The binder covers a patch of an arylesterase from Bacteroidota where two helices flank a short strand and its adjoining loops. The surface is largely hydrophobic, with charged side chains around its rim.

Target: MLFFGNSLTAGLGVEPEEAFPALVGQKIDSAGLGYTVVNAGLSGETTAGGRSRVGWVLRQPVDVFVLELGGNDGLRGLPLTDTRRNLQAIIDTVRRISPQTQIVLAGMQIPPNLGADYATQFKQTYIDLARENKLVLIPFLLEGVGGVAKLNQPDGIHPTPAGHRLIARTVWDILQPLLKQPVATKAL

Starting binder: MTLEEMLKEFKRASKEGDEDRMHDIQIELVLQYFDNLSKLSPEEKKKYKEYHRKMMRIYQKFKQ

Predicted complex (target, then binder):
Amino acid sequence: MLFFGNSLTAGLGVEPEEAFPALVGQKIDSAGLGYTVVNAGLSGETTAGGRSRVGWVLRQPVDVFVLELGGNDGLRGLPLTDTRRNLQAIIDTVRRISPQTQIVLAGMQIPPNLGADYATQFKQTYIDLARENKLVLIPFLLEGVGGVAKLNQPDGIHPTPAGHRLIARTVWDILQPLLKQPVATKAL
Amino acid sequence: MTLEEMLKEFKRASKEGDEDRMHDIQIELVLQYFDNLSKLSPEEKKKYKEYHRKMMRIYQKFKQ
């Protein structure tokens, strides 16, 4: 299972074992599931950066690919057509290299202070991509965390260890039904 | 749609081979869950997760 994303996935400002990908790995282990978690987060990465990097990162077989990019695009107000095109290119690359991979899209939302229309279209980009490509969608990765001061570091955008625990729960609620059981019982 | 109506339609779409409809219903379920999180009781949250798991089990059999 590969987590591909920006500083949220990388666990900027927290220990590697406190980042949400590692916490999902602990839930996998506690459930007796045989998945290994790889953290391929890169702080500051945009969807354009991710598009350039994904082919290099995806050199090994993966059963599940968790895509967490676009937050930096949104915070910078980059054109949504470019963000969408880059995310589509990442999805296409994953499917070409590993056609049996289950792709999970981590949806992002941005504060409406960059324009309510932009924020609405930004959210809709993830929904549209998930429908058009038949992806598993996490509609809002930062649900219950985004904008909550005690769950974020002083920059207001990077989660604390407590924030990462809530993110890991959100991811687990969507991901767990997709994972194969240890007694060859398939779950998806 | 209610959770019960979603699952009923999901089962019908599976029988008819309509994967697009199955996926649309799955997306609707997760959107409703997230849009209503502040209003849902712990029991209602558990019910959403139960129905989601039921749909994913049906979908996995459909893909076999």

All structures and outcomes here are computed predictions, not laboratory measurements. Residues numbered up to 64 are the binder's, and those above 100 are the target's.

## Round 1: F34S and L37H

In the binder's second helix, F34 rests against P139, F140, E143 and T170, and L37 against E143. The variant scores below the starting design. S34 hydrogen-bonds to Q109 and K123, and H37 to E143, but these bonds probably cannot repay the lost hydrophobic packing.

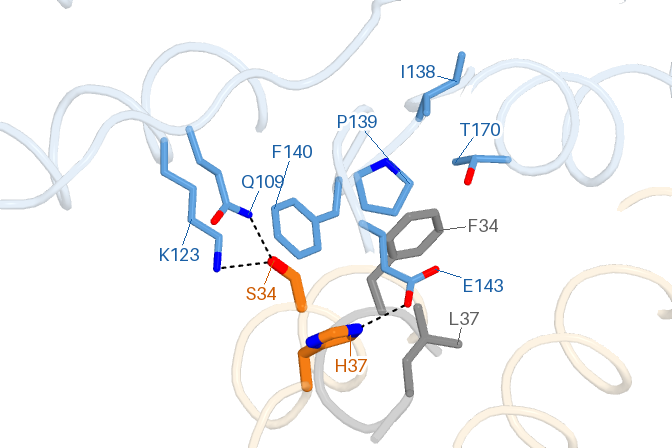
F34S and L37H near P139, F140 and E143, with old side chains gray, new ones orange and target residues blue. Here and below, any dashes link polar atoms that lie close in one sampled model; some don't hold up in repeat predictions, and the text doesn't count them.

## Round 2: F34H and Q60N

F34 is replaced alongside third-helix Q60, which has no lasting target contact. The result is a far poorer predicted binder, with no reliable placement on the target. Histidine may be too polar for the P139 patch, though Q60N could contribute.

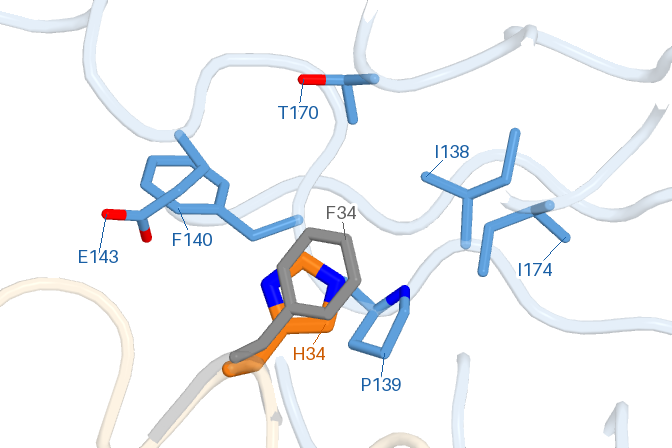
F34H overlaid on the earlier pose, near P139, F140 and E143.

## Round 3: D24G

D24, in the second helix, only grazes R131. Its replacement is expected to hurt binding. G24 makes no steady contact; glycine may loosen the helix and forfeit a weak attraction to the arginine.

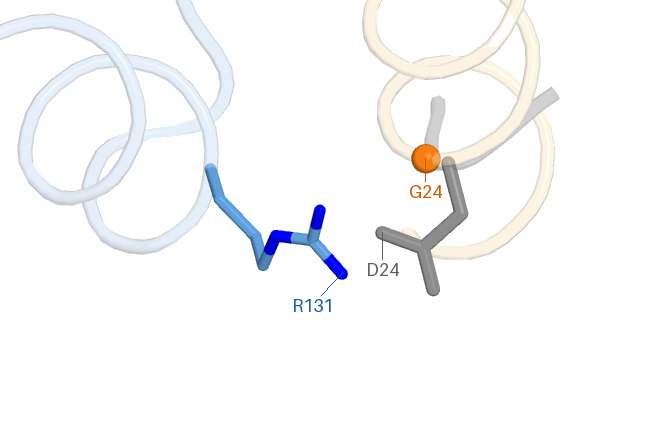
D24G beside R131.

## Round 4: L37F and M56L

L37 touches E143, while third-helix M56 lies against P177 and L178. The pair outperforms the starting design in silico and gives the new working design. F37 still touches E143, and L56 adds V136 and I174 to methionine's partners. Elsewhere, Y33 gains packing with E143, and F34 with I127. Branched leucine plausibly fills its hydrophobic site better, although this round cannot separate the edits.

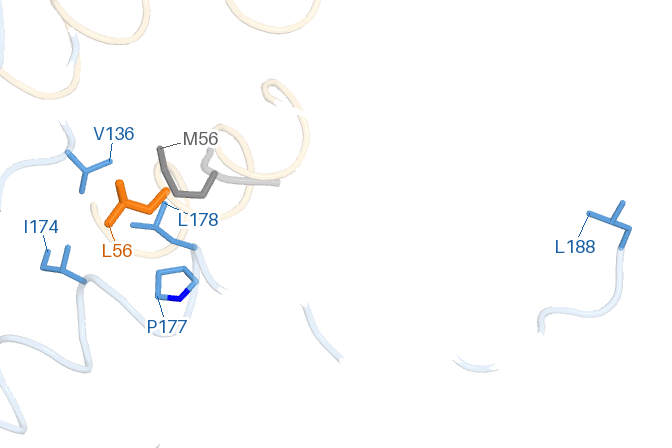
M56L among V136, I174, P177 and L178.

## Round 5: Y33W

Y33, in the second helix, packs against E143 and hydrogen-bonds to it. Tryptophan is superior by the score and is carried forward. The binder shifts, and W33 lies against D173 and I174. E19 gains packing with K134, I27 with L137, and L31 with P139, while F34 leaves K123 and I127, and K49 loses a salt bridge to E143. The larger ring may seat the binder more snugly.

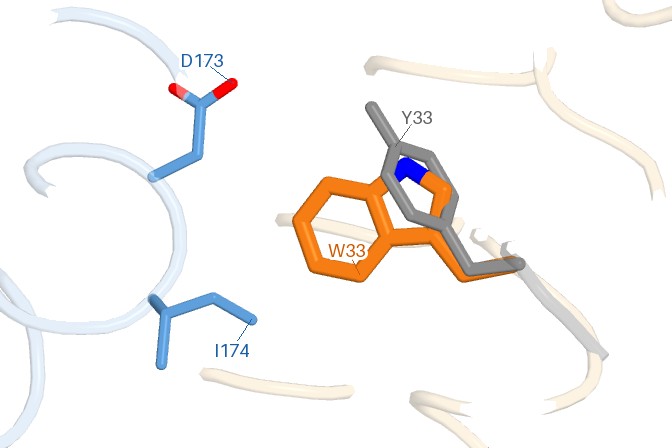
Y33W near D173 and I174, with the old binder overlaid on the new pose.

## Round 6: I27M, F34R and H52R

Second-helix I27 touches R131 and L137, and F34 now sits among I138, P139, F140, E143, T170 and I174. Third-helix H52 packs against I174 and P177 and hydrogen-bonds to the I174 backbone. The variant scores far below the working design. No dependable pose emerges, perhaps because two charges enter largely nonpolar surroundings.

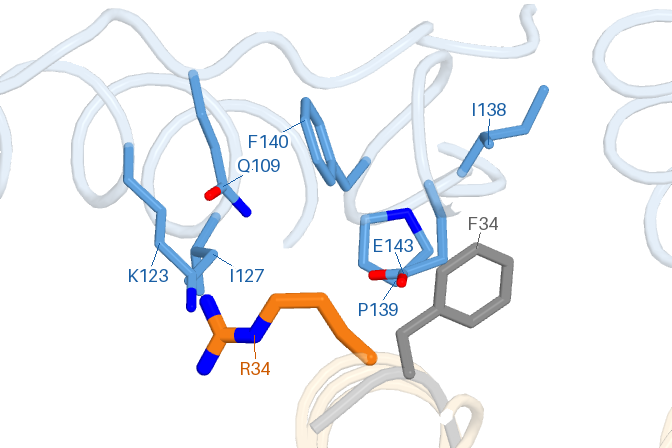
F34R overlaid on the earlier pose, near I138, P139 and F140.

## Round 7: F37L

This edit restores leucine where F37 touches E143. Predicted binding is essentially unchanged, and the working design keeps F37. L37 makes the same contact, so the ring seems dispensable, which points to M56L as the likelier source of the gain in round 4.

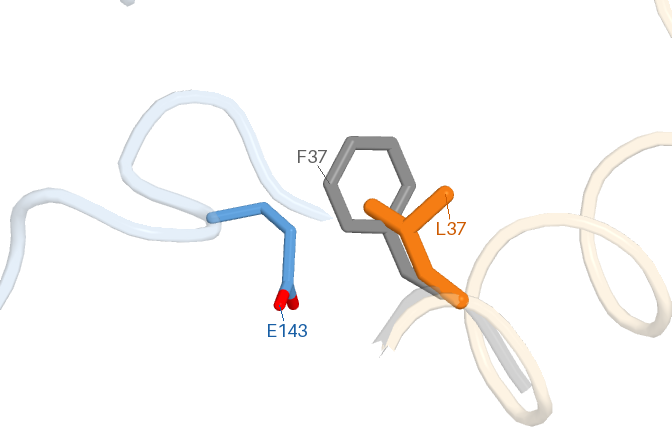
F37L beside E143.

## Round 8: F34M

Methionine replaces the ring nestled between the P139 loop and I174. This is a much poorer predicted binder. The pose moves, and M34 touches only P139 and F140. I27, W33 and F37 find new contacts, but E19 loses K134, and H23 loses both R131 and its hydrogen bond to the L135 backbone. A flexible, unbranched chain may anchor this spot poorly despite being hydrophobic.

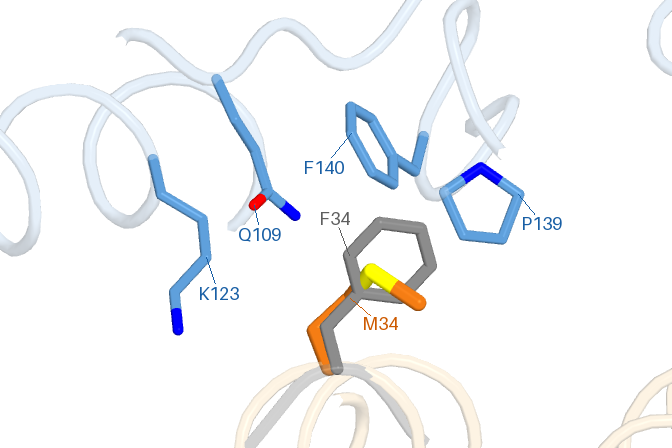
F34M near P139 and F140, with the old binder overlaid on the new pose.

## Round 9: H23L, F34R and K49L

Second-helix H23 packs against R131 and K134 and bonds to the L135 backbone. F34 occupies the P139 patch, and third-helix K49 forms a salt bridge with D173. The variant badly underperforms the working design in silico, and its position is uncertain. The leucines can make neither polar interaction, and arginine again brings charge to a hydrophobic site; any of these could be responsible.

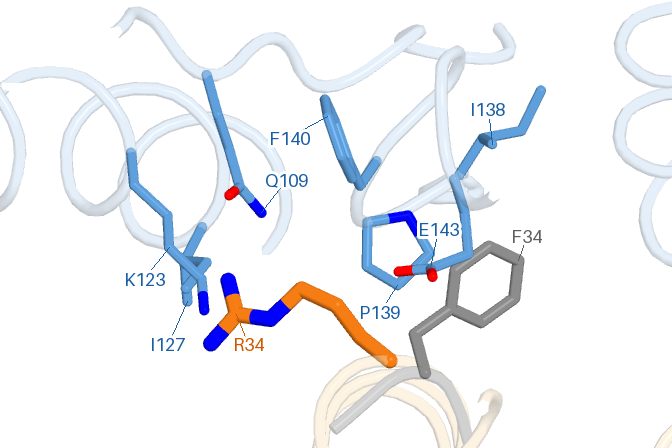
F34R overlaid on the earlier pose, near P139, F140 and E143.

## Round 10: D24E and Y59K

Both original residues are peripheral, with D24 brushing R131 and third-helix Y59 brushing K134. The pair is far inferior by the score. Neither new side chain holds a target contact. H23 gains a bond to the A130 backbone, while E19 loses packing with K134, and H52 with I174. These changes do not readily explain so large a drop.

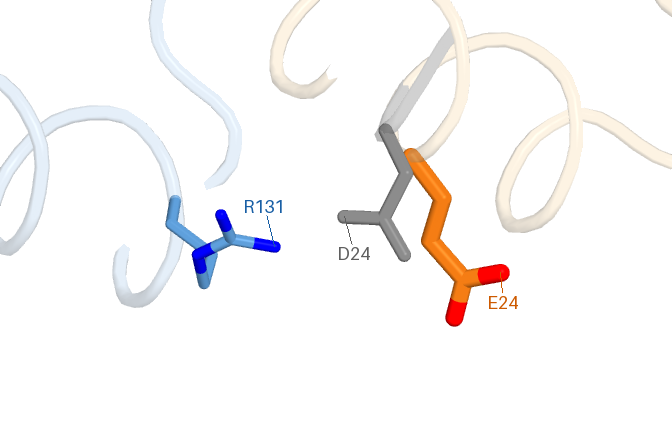
D24E beside R131.

## Round 11: D20W, D24M and L31Q

Along the second helix, D20 forms a salt bridge with K134, D24 skims R131, and L31 lies on I127 and P139. Together the edits are expected to hurt binding greatly. In a shifted pose, W20 scarcely reaches K134, M24 packs against R131, and Q31 touches I127 and bonds to Q124. H23 trades its backbone bond with L135 for bonds to A130 and R131. Losing the salt bridge and a hydrophobic side chain probably outweighs the new contacts.

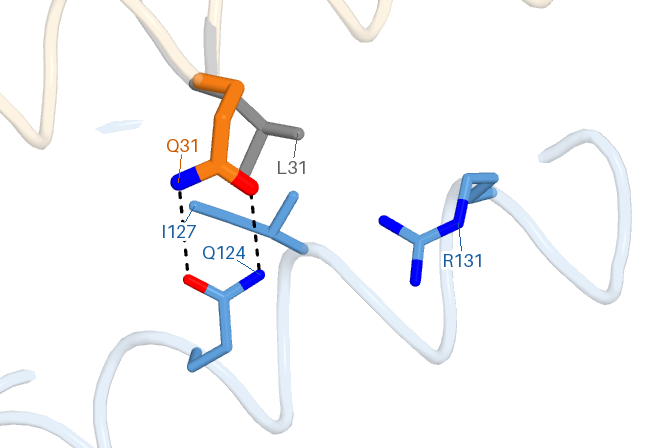
L31Q near Q124, I127 and R131, with the old binder overlaid on the new pose.

## Round 12: I27V and Q60D

I27 lies against R131 and L137, and Q60 now hydrogen-bonds to the L178 backbone. The variant scores well below the working design and cannot be placed with confidence. Both side chains are shorter, so valine may pack less fully, while aspartate cannot donate a hydrogen bond as glutamine can.

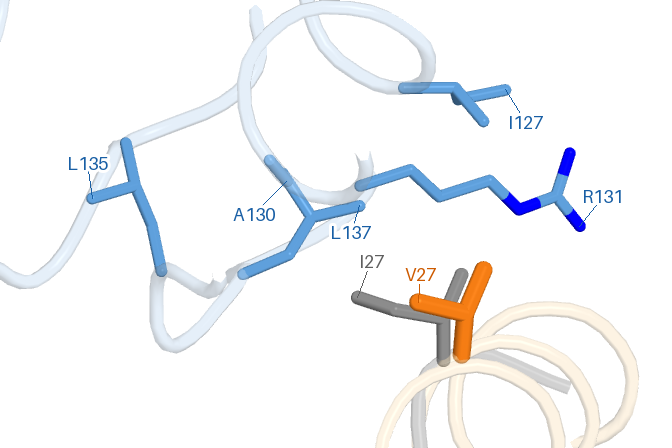
I27V overlaid on the earlier pose, near R131 and L137.

## Round 13: E19D, D20R and F37V

Second-helix E19 packs against K134, D20 pairs with its charge, and F37 touches E143. This combination is a far poorer predicted binder, and its pose is unresolved. R20 would put a positive charge near K134 and R131, so repulsion is plausible, though the two shortened side chains may also matter.

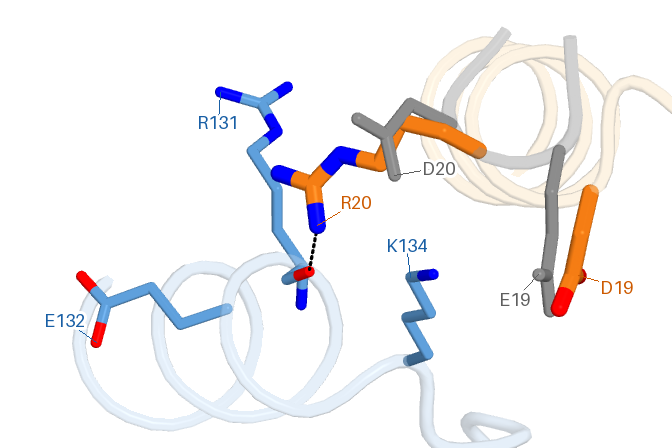
E19D and D20R near R131, E132 and K134.

## Round 14: L31Y, F34Q and K49Q

L31 and F34 flank P139, and K49 pairs with D173. The variant is markedly inferior by the score. It has no trustworthy pose, but likely liabilities include a bulky tyrosine, a polar amide on the hydrophobic patch and the missing salt bridge.

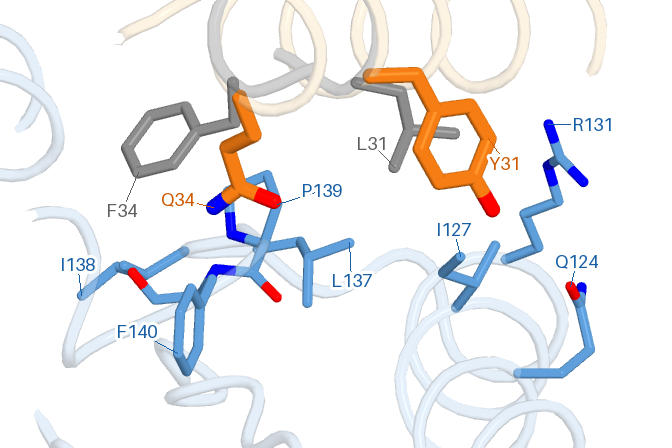
F34Q and L31Y overlaid on the earlier pose, near I127, P139 and F140.

## Round 15: F34L, F37L and H52Y

F34 sits between the P139 loop and I174, F37 touches E143, and H52 contacts I174 and P177. The variant outperforms the working design in silico, and all three edits are kept. L34 packs against I127 and P139, and L37 against F140 and E143. Y52 touches P139 and I174 and hydrogen-bonds to the L137 backbone. W33 gains P139 as L31 loses it, I27 trades L137 for A130, and H23's backbone bond moves from L135 to A130. Compact leucine may leave room for tyrosine to reach the target's strand, but neither edit is tested alone.

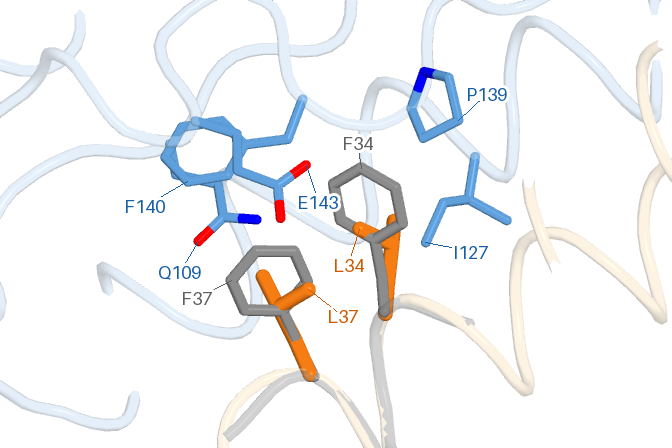
F34L and F37L near I127, P139, F140 and E143, with the old binder overlaid on the new pose.

## What the target wants

The best design comes from round 15 and carries Y33W, F34L, H52Y and M56L. It scores far above the start, with a confidently modelled interface.

Final binder: MTLEEMLKEFKRASKEGDEDRMHDIQIELVLQWLDNLSKLSPEEKKKYKEYYRKMLRIYQKFKQ

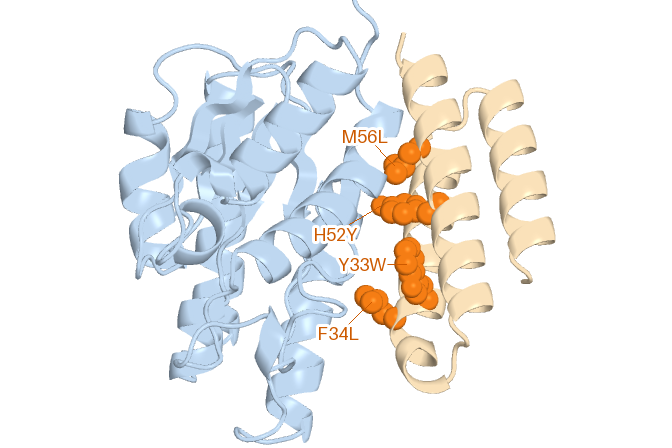
The final complex, with the target pale blue, the binder pale orange and side chains that differ from the start as orange spheres.

The predictions favor a hydrophobic center, with V30, W33, L34 and Y52 around the target's P139, L31 on I127, I27 on A130 and R131, and L56 among V136, I174, P177 and L178. Position 34 appears to need phenylalanine or, alongside Y52, leucine, whereas position 37 accepts either.

At the rim, the favored design matches charges, pairing D20 with K134, K45 with E143, and K49 with D173. H23, Y52, R53 and Q60 add hydrogen bonds to the target's backbone.

The predictions argue against methionine at 34 and glycine at 24, each tested alone. Evidence from combined edits also discourages polar or charged side chains at 34, shortening I27 and Q60, and breaking the salt bridges at 20 and 49.